# Fitting a minibinder to a helical face of a HEPN domain protein

The surface covered by this binder was built mostly from helices, with aromatic and aliphatic side chains lying among polar ones and loops along the edges. It belonged to pEK499-p136, a HEPN domain-containing protein from the Chryseobacterium group.

Target sequence: MSYYTQQEYDFVQRTKIILEQYQKLKISANEKYEITLLINCFTGLLILPQQYWFDNLPNEIISEKEWGIKTEYINIIAGNNKSVKEIVRHLRNSVAHYKFEVFENQKKEIKSIKFKDYTTNGVITFEGEVPVKNLNIFLNKFSNWFLEEMKK

The starting design had 66 residues and met the target with two helices: SNNGMSLDELQEKRRKIEANLRNLADLIESLERRGVDATAVRDAYEALEAWHDAVQREIERRIAAQ

The predicted pose of the binder on its target:
């Protein structure tokens, strides 16, 4: 057995625990390390693991109930495919290429993150603004799906 | 193929893991400076170190097989 797969599982599991700690922390939402924490969790869950795991993502339409993300958060998507698999692909590309912006409310609390994806020619293919609360729910739901997928 | 990664792809993954280790270390330091419990982040850091070691061993194995 490859230590590679076990180490991926262990890291994903630990990343999920970080997300749970984040939900319990009584820390100002406008502090810079909260974004660093979310982006590190996102990277650890969606970017560092081997991509072939994500071939098994559902083709169902993404929803707040199952995934924390409403289709209303998505302003642009080429091909109009709002399946979980396609949304995750766009979010991964956005974060991997640093094509996202953080928005704050008037109290300097982080409100939302806008993600963008592009073709290699620079044509926008995805734009979605996700409230931080919903992004946290999404990462938790995704981590649970991923841990179960990796056990198979 | 089992992992499907070339040596170049493994070396790129190692670089990404190393950058993430640095970012987690900075997060730990920030949390501890503020008196916030960083245990979960330290545990993730250790797991990522183990993953780094596994990737490093595979890189070394492939280089030795050349």
């Amino acid at each position: 057995m490859s230590y590679y797969t076990q180490q991926e599982y262990d890291f994903v599991q630990r990343t999920k625990i970080i997300l749970e700690q984040y939900q319990k922390l009584k820390i100002s939402a406008n502090e810079k390390y909260e974004i660093t924490l979310l982006i590190n969790c996102f990277t650890g869950l969606l970017i560092l693991p081997q991509q072939y795991w994500f071939d098994n993502l559902p083709n169902e339409i993404i929803s707040e109930k199952e995934w924390g993300i409403k289709t209303e958060y998505i302003n642009i998507i080429a091909g109009n495919n709002k399946s979980v698999k396609e949304i995750v692909r766009h979010l991964r590309n956005s974060v991997a290429h640093y094509k996202f912006e953080v928005f704050e409310n008037q109290k300097k609390e982080i409100k939302s993150i806008k993600f963008k994806d592009y073709t290699t020619n620079g044509v926008i293919t995805f734009e979605g603004e996700v409230p931080v609360k919903n992004l946290n729910i999404f990462l938790n739901k995704f981590s649970n799906w991923f841990l179960e997928e990796m056990k198979k | 193929s089992n992992n499907g990664m070339s040596l170049d792809e493994l070396q790129e993954k190692r670089r990404k893991i190393e950058a993430n280790l640095r970012n987690l270390a900075d997060l730990i330091e920030s949390l501890e400076r503020r008196g916030v419990d960083a245990t979960a982040v330290r545990d993730a850091y250790e797991a990522l170190e183990a993953w780094h070691d596994a990737v490093q061993r595979e890189i070394e194995r492939r280089i030795a097989a050349q």

Every structure here was computed, and every verdict on binding was inferred from those structures rather than measured. Each mutant was compared with the baseline, the best design up to that point. Substitutions always refer to the binder.

## 1. L24T+V36Q

Binder L24, in helix 1, lay against target F11 and N40, while V36, in the loop between the helices, touched target I27. The mutant ranked far worse. T24 hydrogen-bonded to target N40 but left F11, Q36 only grazed the target, and binder L31 lost target Y33. The hydrogen bond probably could not repay the lost nonpolar packing.

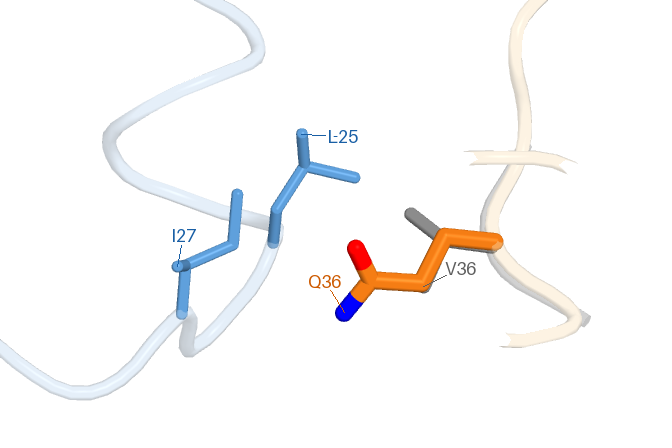
V36Q beside target L25 and I27, with the old side chain in gray, the new one in orange and target residues in blue. In every panel, a dashed line is a polar contact in that particular model; the discussion ignores those that don't recur across predictions.

## 2. S30R+R34H+A54D

Binder S30 had no stable contact, R34 rested on target Y33, and A54, in helix 2, met target Y3. This combination was predicted to weaken binding greatly. No reliable pose emerged, so contacts could not explain the loss.

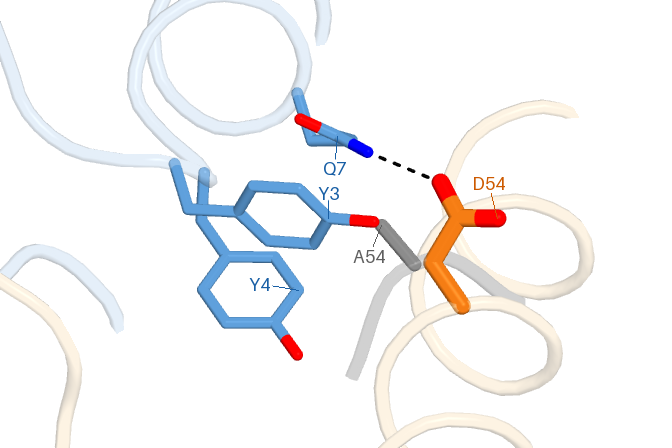
A54D with target Y3, Y4 and Q7.

## 3. N3S+L27Q

Binder N3 sat in the N-terminal loop without a lasting contact, and L27, in helix 1, leaned on target Y33. The pair came out ahead in the prediction and became the baseline. Q27 packed against target L37 and hydrogen-bonded to N40, whereas S3 just brushed target M1 and Y3. Glutamine's methylene stem and amide tip plausibly suited this mixed patch, though its effect was not isolated.

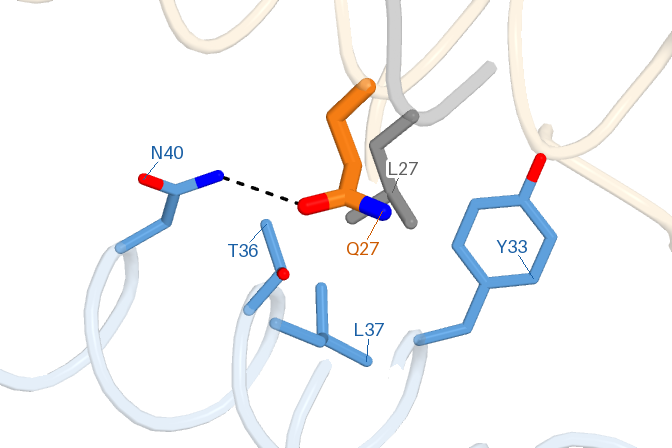
L27Q among target Y33, T36, L37 and N40.

## 4. R34K+L48M+E58R

In the new baseline, binder R34 touched target N30 and Y33. On helix 2, binder L48 met target F11, and E58 met target Y3. The mutant fell far behind in the prediction. K34 kept only Y33, M48 added target L48, and R58 moved to target Y4. Binder D37 lost its backbone hydrogen bond to target Q21, and A44 lost target R14, which may have outweighed the gains.

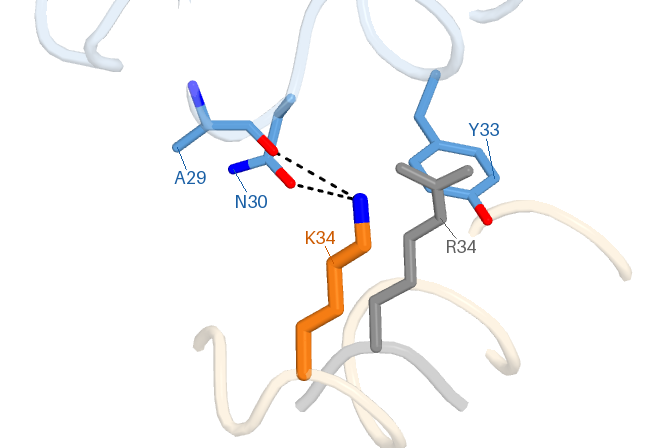
R34K near target A29, N30 and Y33.

## 5. I17T+Q27F

Binder I17, in helix 1, packed against target L48, and Q27 engaged target L37 and N40. Predicted binding weakened sharply, and the binder could not be placed with confidence. Threonine offers less nonpolar surface and phenylalanine lacks glutamine's amide, so either could have contributed.

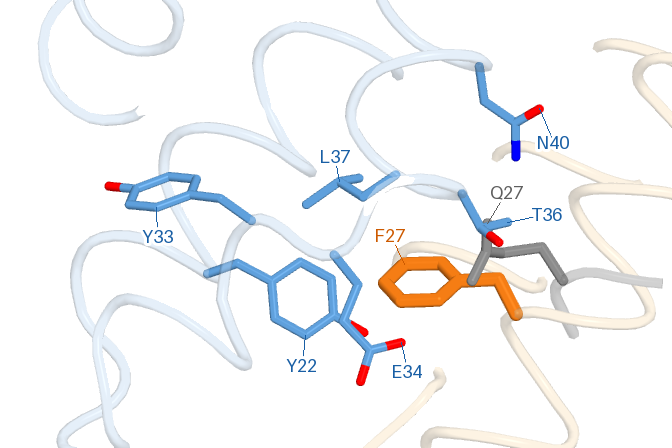
Q27F with target Y33, L37, N40 and their neighbors.

## 6. A40F+R57V

Both sites lay in helix 2, where A40 touched target I17 and I18 and R57 had no regular partner. The ranking was essentially unchanged, and the baseline stayed. F40 reached target I18, Q21 and Y22, while V57 remained free. Binder N23 gained a hydrogen bond to target N40 as D37 lost its bond to target Q21. There seemed to be room for a ring, but no net reward.

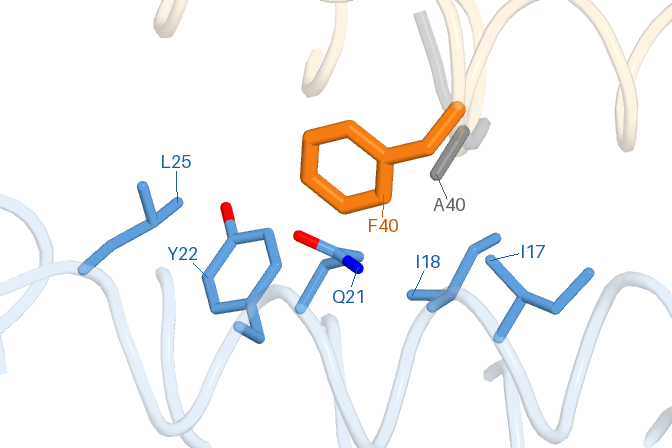
A40F beside target I18, Q21 and Y22.

## 7. S3D+A50V

Binder S3 skimmed target M1 and Y3, and A50, in helix 2, skimmed target Q7. The mutant ranked worse. D3 made no consistent contact and V50 still hardly reached Q7. Such small contact changes left the cause unclear, although valine suits helices less well than alanine.

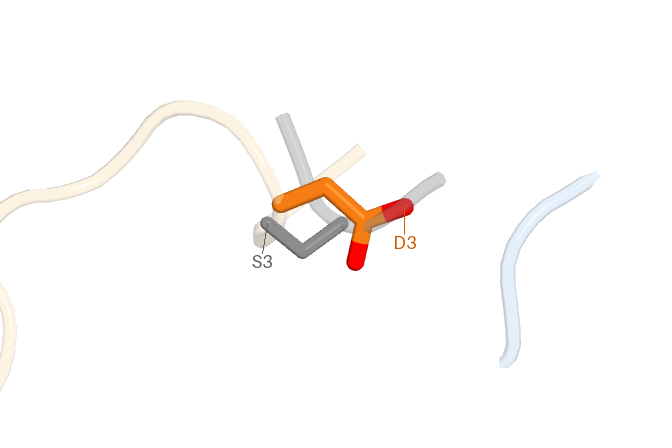
S3D, with no target residue close enough to be drawn.

## 8. K13V+L48H+R57K

Binder K13, in helix 1, hydrogen-bonded to the backbone of target L48. The binder's own L48 rested on target F11, and R57 was unengaged. The mutant came out far behind in the prediction, with no trustworthy pose. Placing polar histidine against F11, or a poor helix former at 13, may have been costly.

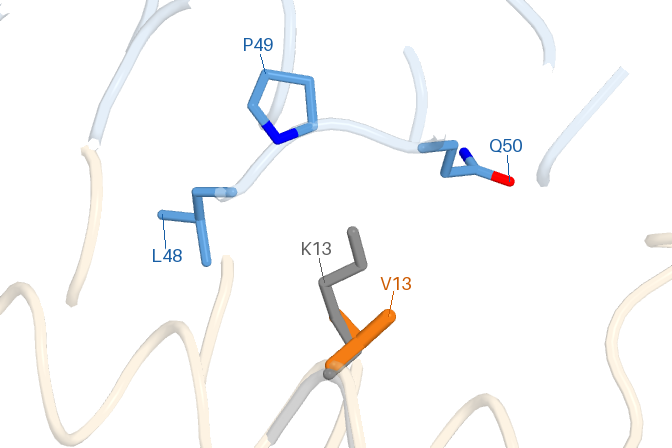
K13V near target L48, P49 and Q50, with the variant laid onto the earlier design's pose.

## 9. K13I+A40M+V55M

Besides K13 and its backbone bond, this mutant changed A40, next to target I17 and I18, and V55, which grazed target Y4. It ranked far below the baseline. The pose was too uncertain to explain why, though isoleucine shares valine's beta branch, which can strain a helix.

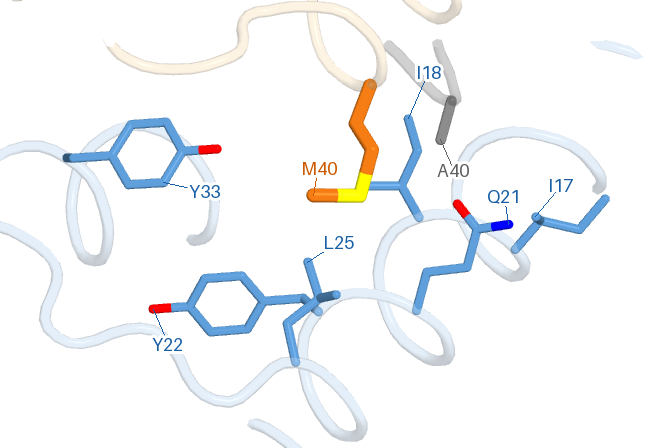
A40M among target I17, I18, Q21 and Y22.

## 10. S1K+N2Q+W51F

Binder S1 was free and N2 lightly touched target Y3. W51, in helix 2, spanned target Q7, E8, F11 and L48. These substitutions were predicted to weaken binding. Neither K1 nor Q2 found a partner, and F51 lost target F11. Binder N20 and N23 gained hydrogen bonds to target N40, but these apparently could not make up for the smaller ring.

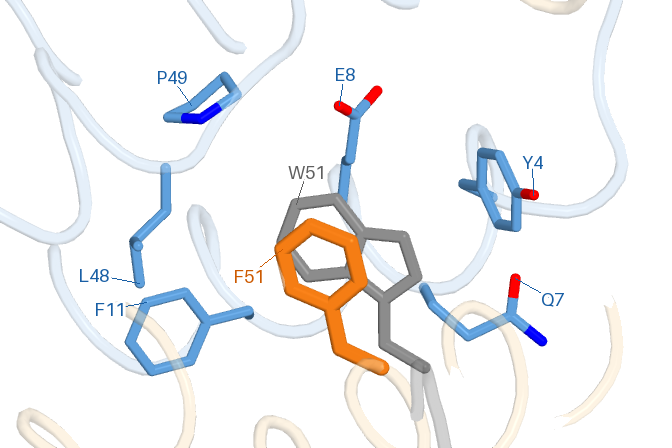
W51F with target Q7, E8, F11 and L48.

## 11. Q27R+L48I+A54I

Binder Q27 contacted target L37 and N40, binder L48 contacted target F11, and A54 sat against target Q7. The trio ranked much worse and gave no dependable pose. A longer, charged residue at 27 and two beta-branched residues in helix 2 were all possible causes.

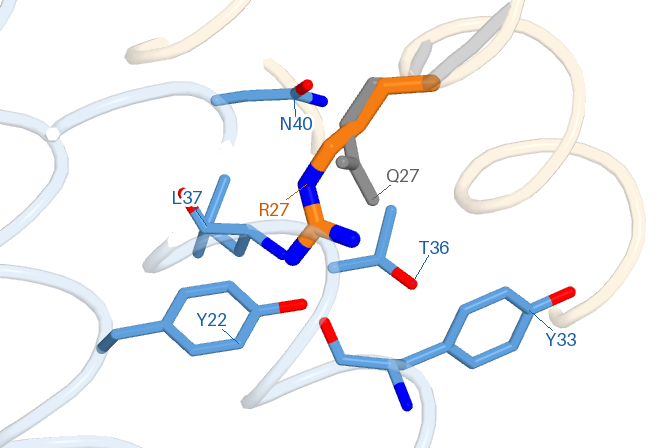
Q27R near target Y33, L37 and N40, with the variant laid onto the earlier design's pose.

## 12. N20R+S30K

In helix 1, N20 packed against target L48 and S30 was at the fringe of target Y33. The prediction put this mutant far behind. Its placement was uncertain, but a charged arginine may have been ill suited to the nonpolar surface around target L48.

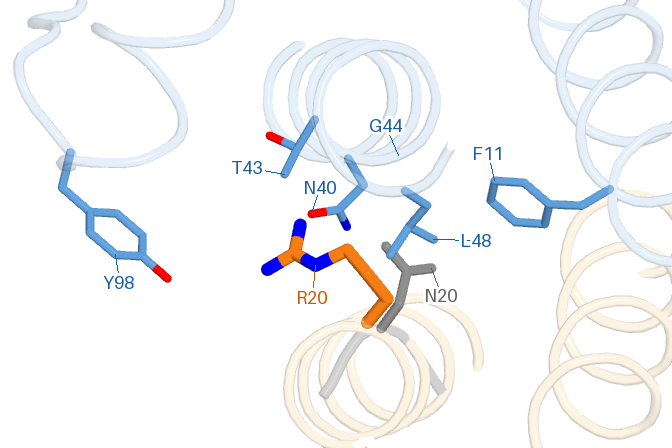
N20R with target F11, N40, T43, G44 and L48.

## 13. I17L+L24F+A54V

Binder I17, L24 and A54 rested on target L48, F11 and Q7, respectively. A large drop in predicted binding followed, and the binder shifted. F24 now lay against target Y22, Y33 and L37, while L17 and V54 made only glancing contacts. Binder R34 gained a salt bridge to target E31, but N20 lost target L48 and Q27 lost target L37. The larger ring may not have fitted the original arrangement.

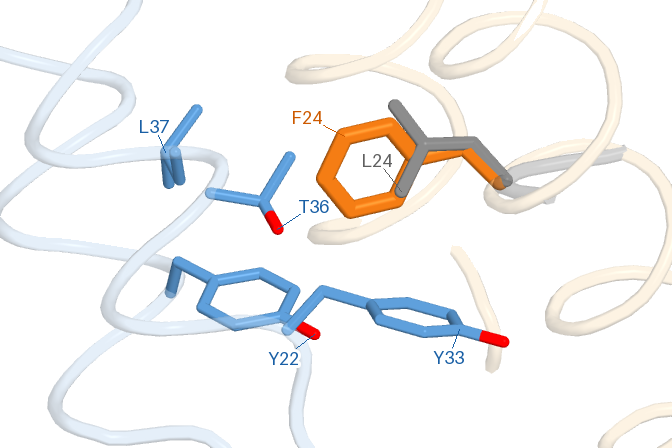
L24F beside target Y22, Y33, T36 and L37, with the old binder laid onto the new pose.

## 14. M5S+D37E+L48I

Two loop residues were involved: M5 touched target Q50, and D37 made a backbone hydrogen bond to target Q21. Binder L48 sat on target F11. The mutant ranked far worse, without a credible pose. Serine shortened the reach at 5 and isoleucine reshaped 48, but their effects could not be separated.

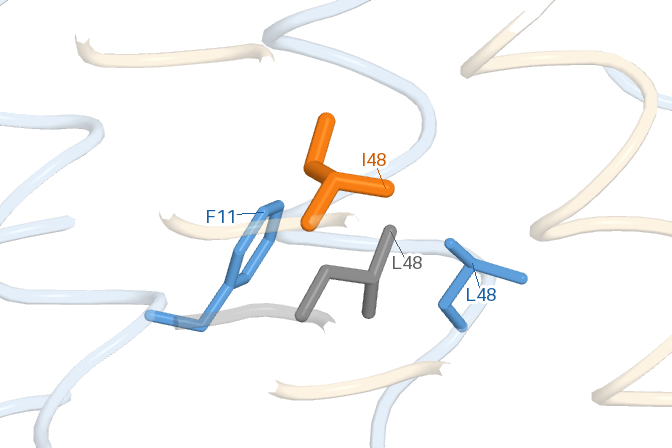
L48I facing target F11 and L48.

## 15. S1T+R34L+L48F

Binder S1 had no partner, R34 lay along target N30 and Y33, and binder L48 met target F11. Binding was predicted to be much weaker. With no convincing pose, crowding by the new phenylalanine remained only a guess.

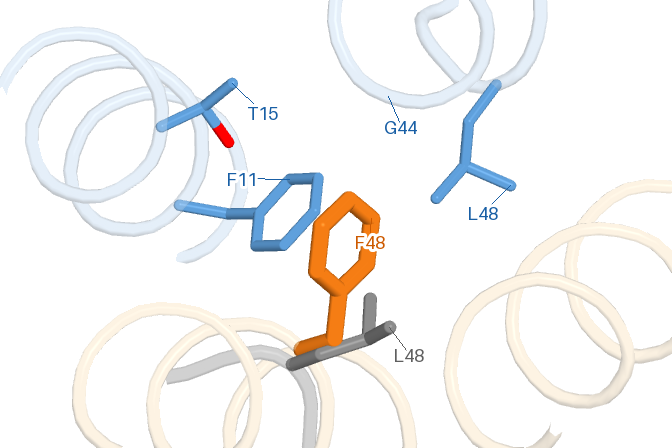
L48F near target F11, T15, G44 and L48, with the variant laid onto the earlier design's pose.

## 16. N2Y+K13L+N20F

Binder N2 grazed target Y3, K13 bonded to the backbone of target L48, and N20 packed against that same leucine. The mutant was predicted to strengthen binding and became the baseline.

F20 spread across target F11, N40, T43, G44 and L48. Glycine has no side chain, so G44 plausibly left room for a ring between the nonpolar residues. Y2 packed on target T5 and hydrogen-bonded to Q7, and binder S1 gained hydrogen bonds to the backbone of target S2 and Y4. Helix-friendly L13 scarcely touched the target, suggesting that the lysine's bond was dispensable here. No substitution could be credited alone.

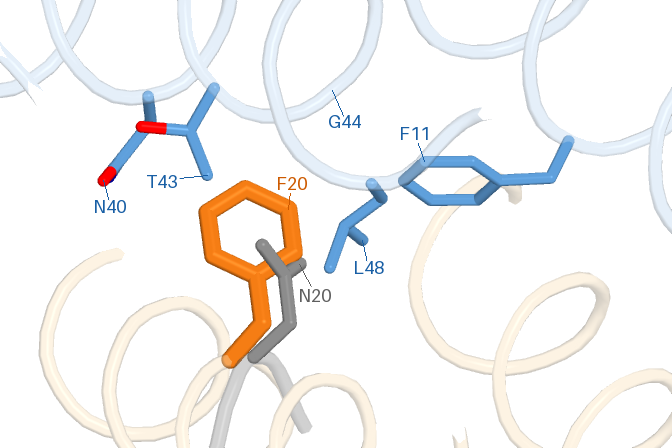
N20F among target F11, N40, T43, G44 and L48.

## 17. S1G+Q27A+L48F

Binder S1 now bonded to target S2 and Y4, Q27 bonded to target N40 and the backbone of L37, and binder L48 still met target F11. This mutant trailed far behind in the prediction. G1 and A27 lost those hydrogen bonds, although A27 still touched target L37 and F48 kept F11. Binder F20 also lost target T43. The missing polar anchors probably contributed.

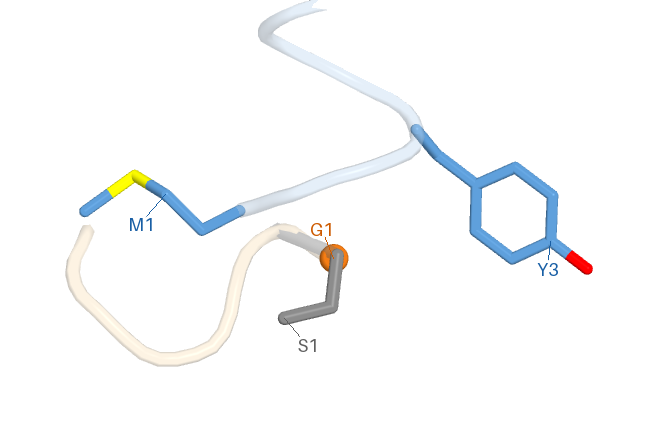
S1G near target M1 and Y3, with the old binder laid onto the new pose.

## 18. V36L+A50S

Binder V36 and A50 only brushed target Y33 and Q7, respectively. Predicted binding stayed about level, so the baseline was kept. L36 had no persistent contact, S50 remained marginal, and binder A47 lost target F11. Both sites seemed peripheral enough to accept these modest changes.

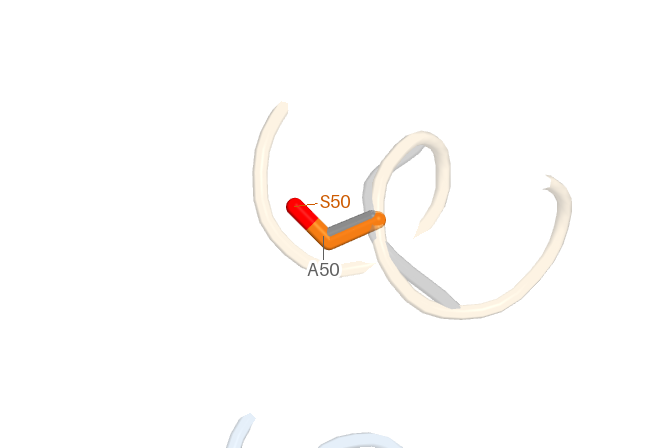
A50S, with no target residue close enough to be drawn.

## 19. Y2K+L13G+L48I

Binder Y2 engaged target T5 and Q7, L13 grazed target L48, and binder L48 lay on target F11. The mutant ranked far worse, and the pose moved. I48 kept F11, but K2 and G13 had no stable contacts, and binder S1 lost its hydrogen bonds. Removing the tyrosine probably loosened the N-terminus, while glycine may have destabilized helix 1.

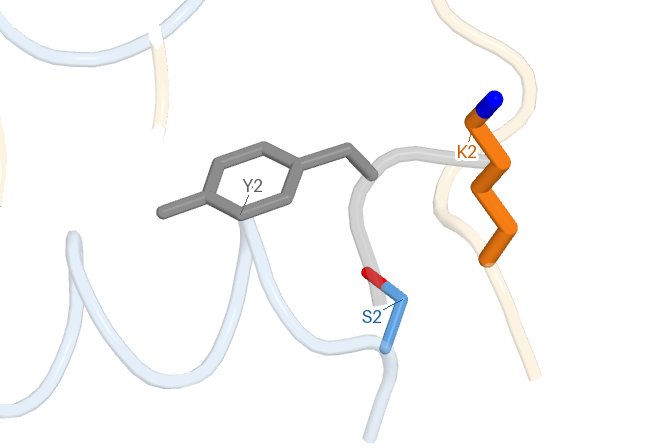
Y2K near target S2, with the old binder laid onto the new pose.

## What this target wants

The best design was mutant 16, carrying N2Y+N3S+K13L+N20F+L27Q. It ranked far better than the start and had a confidently predicted interface.

Final sequence: SYSGMSLDELQELRRKIEAFLRNLADQIESLERRGVDATAVRDAYEALEAWHDAVQREIERRIAAQ

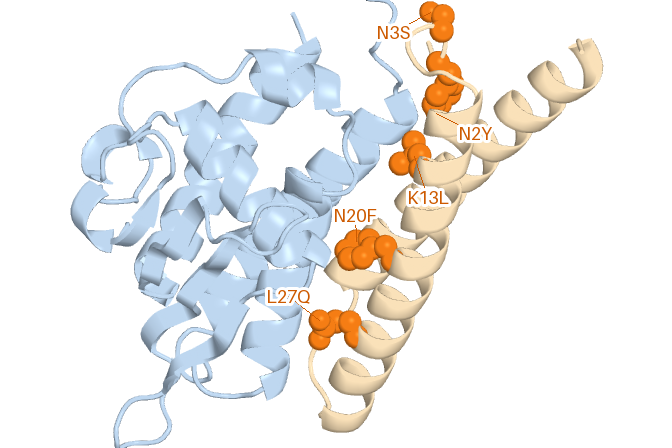
The final complex, with the target in pale blue, the binder in pale orange and side chains that differ from the start as orange spheres.

The predictions favored a nonpolar core around target F11 and L48, covered by binder F20, L48 and W51: an aromatic ring at 20, leucine at 48 and the large indole at 51. Around it, they favored side chains that both pack and hydrogen-bond, namely Q27 at target L37 and N40, and Y2 at target T5 and Q7, with S1 bonding to the target backbone. Binder L31 and R34 covered target Y33, A40 and V41 met target I18, and D43 formed a salt bridge with target R14.

Every mutant that replaced binder L24, Q27, R34, L48 or A54 ranked far worse, although each carried other substitutions too. With that caveat, the predictions favored keeping those residues, avoiding charge at 20, and avoiding glycine or beta-branched side chains at 13.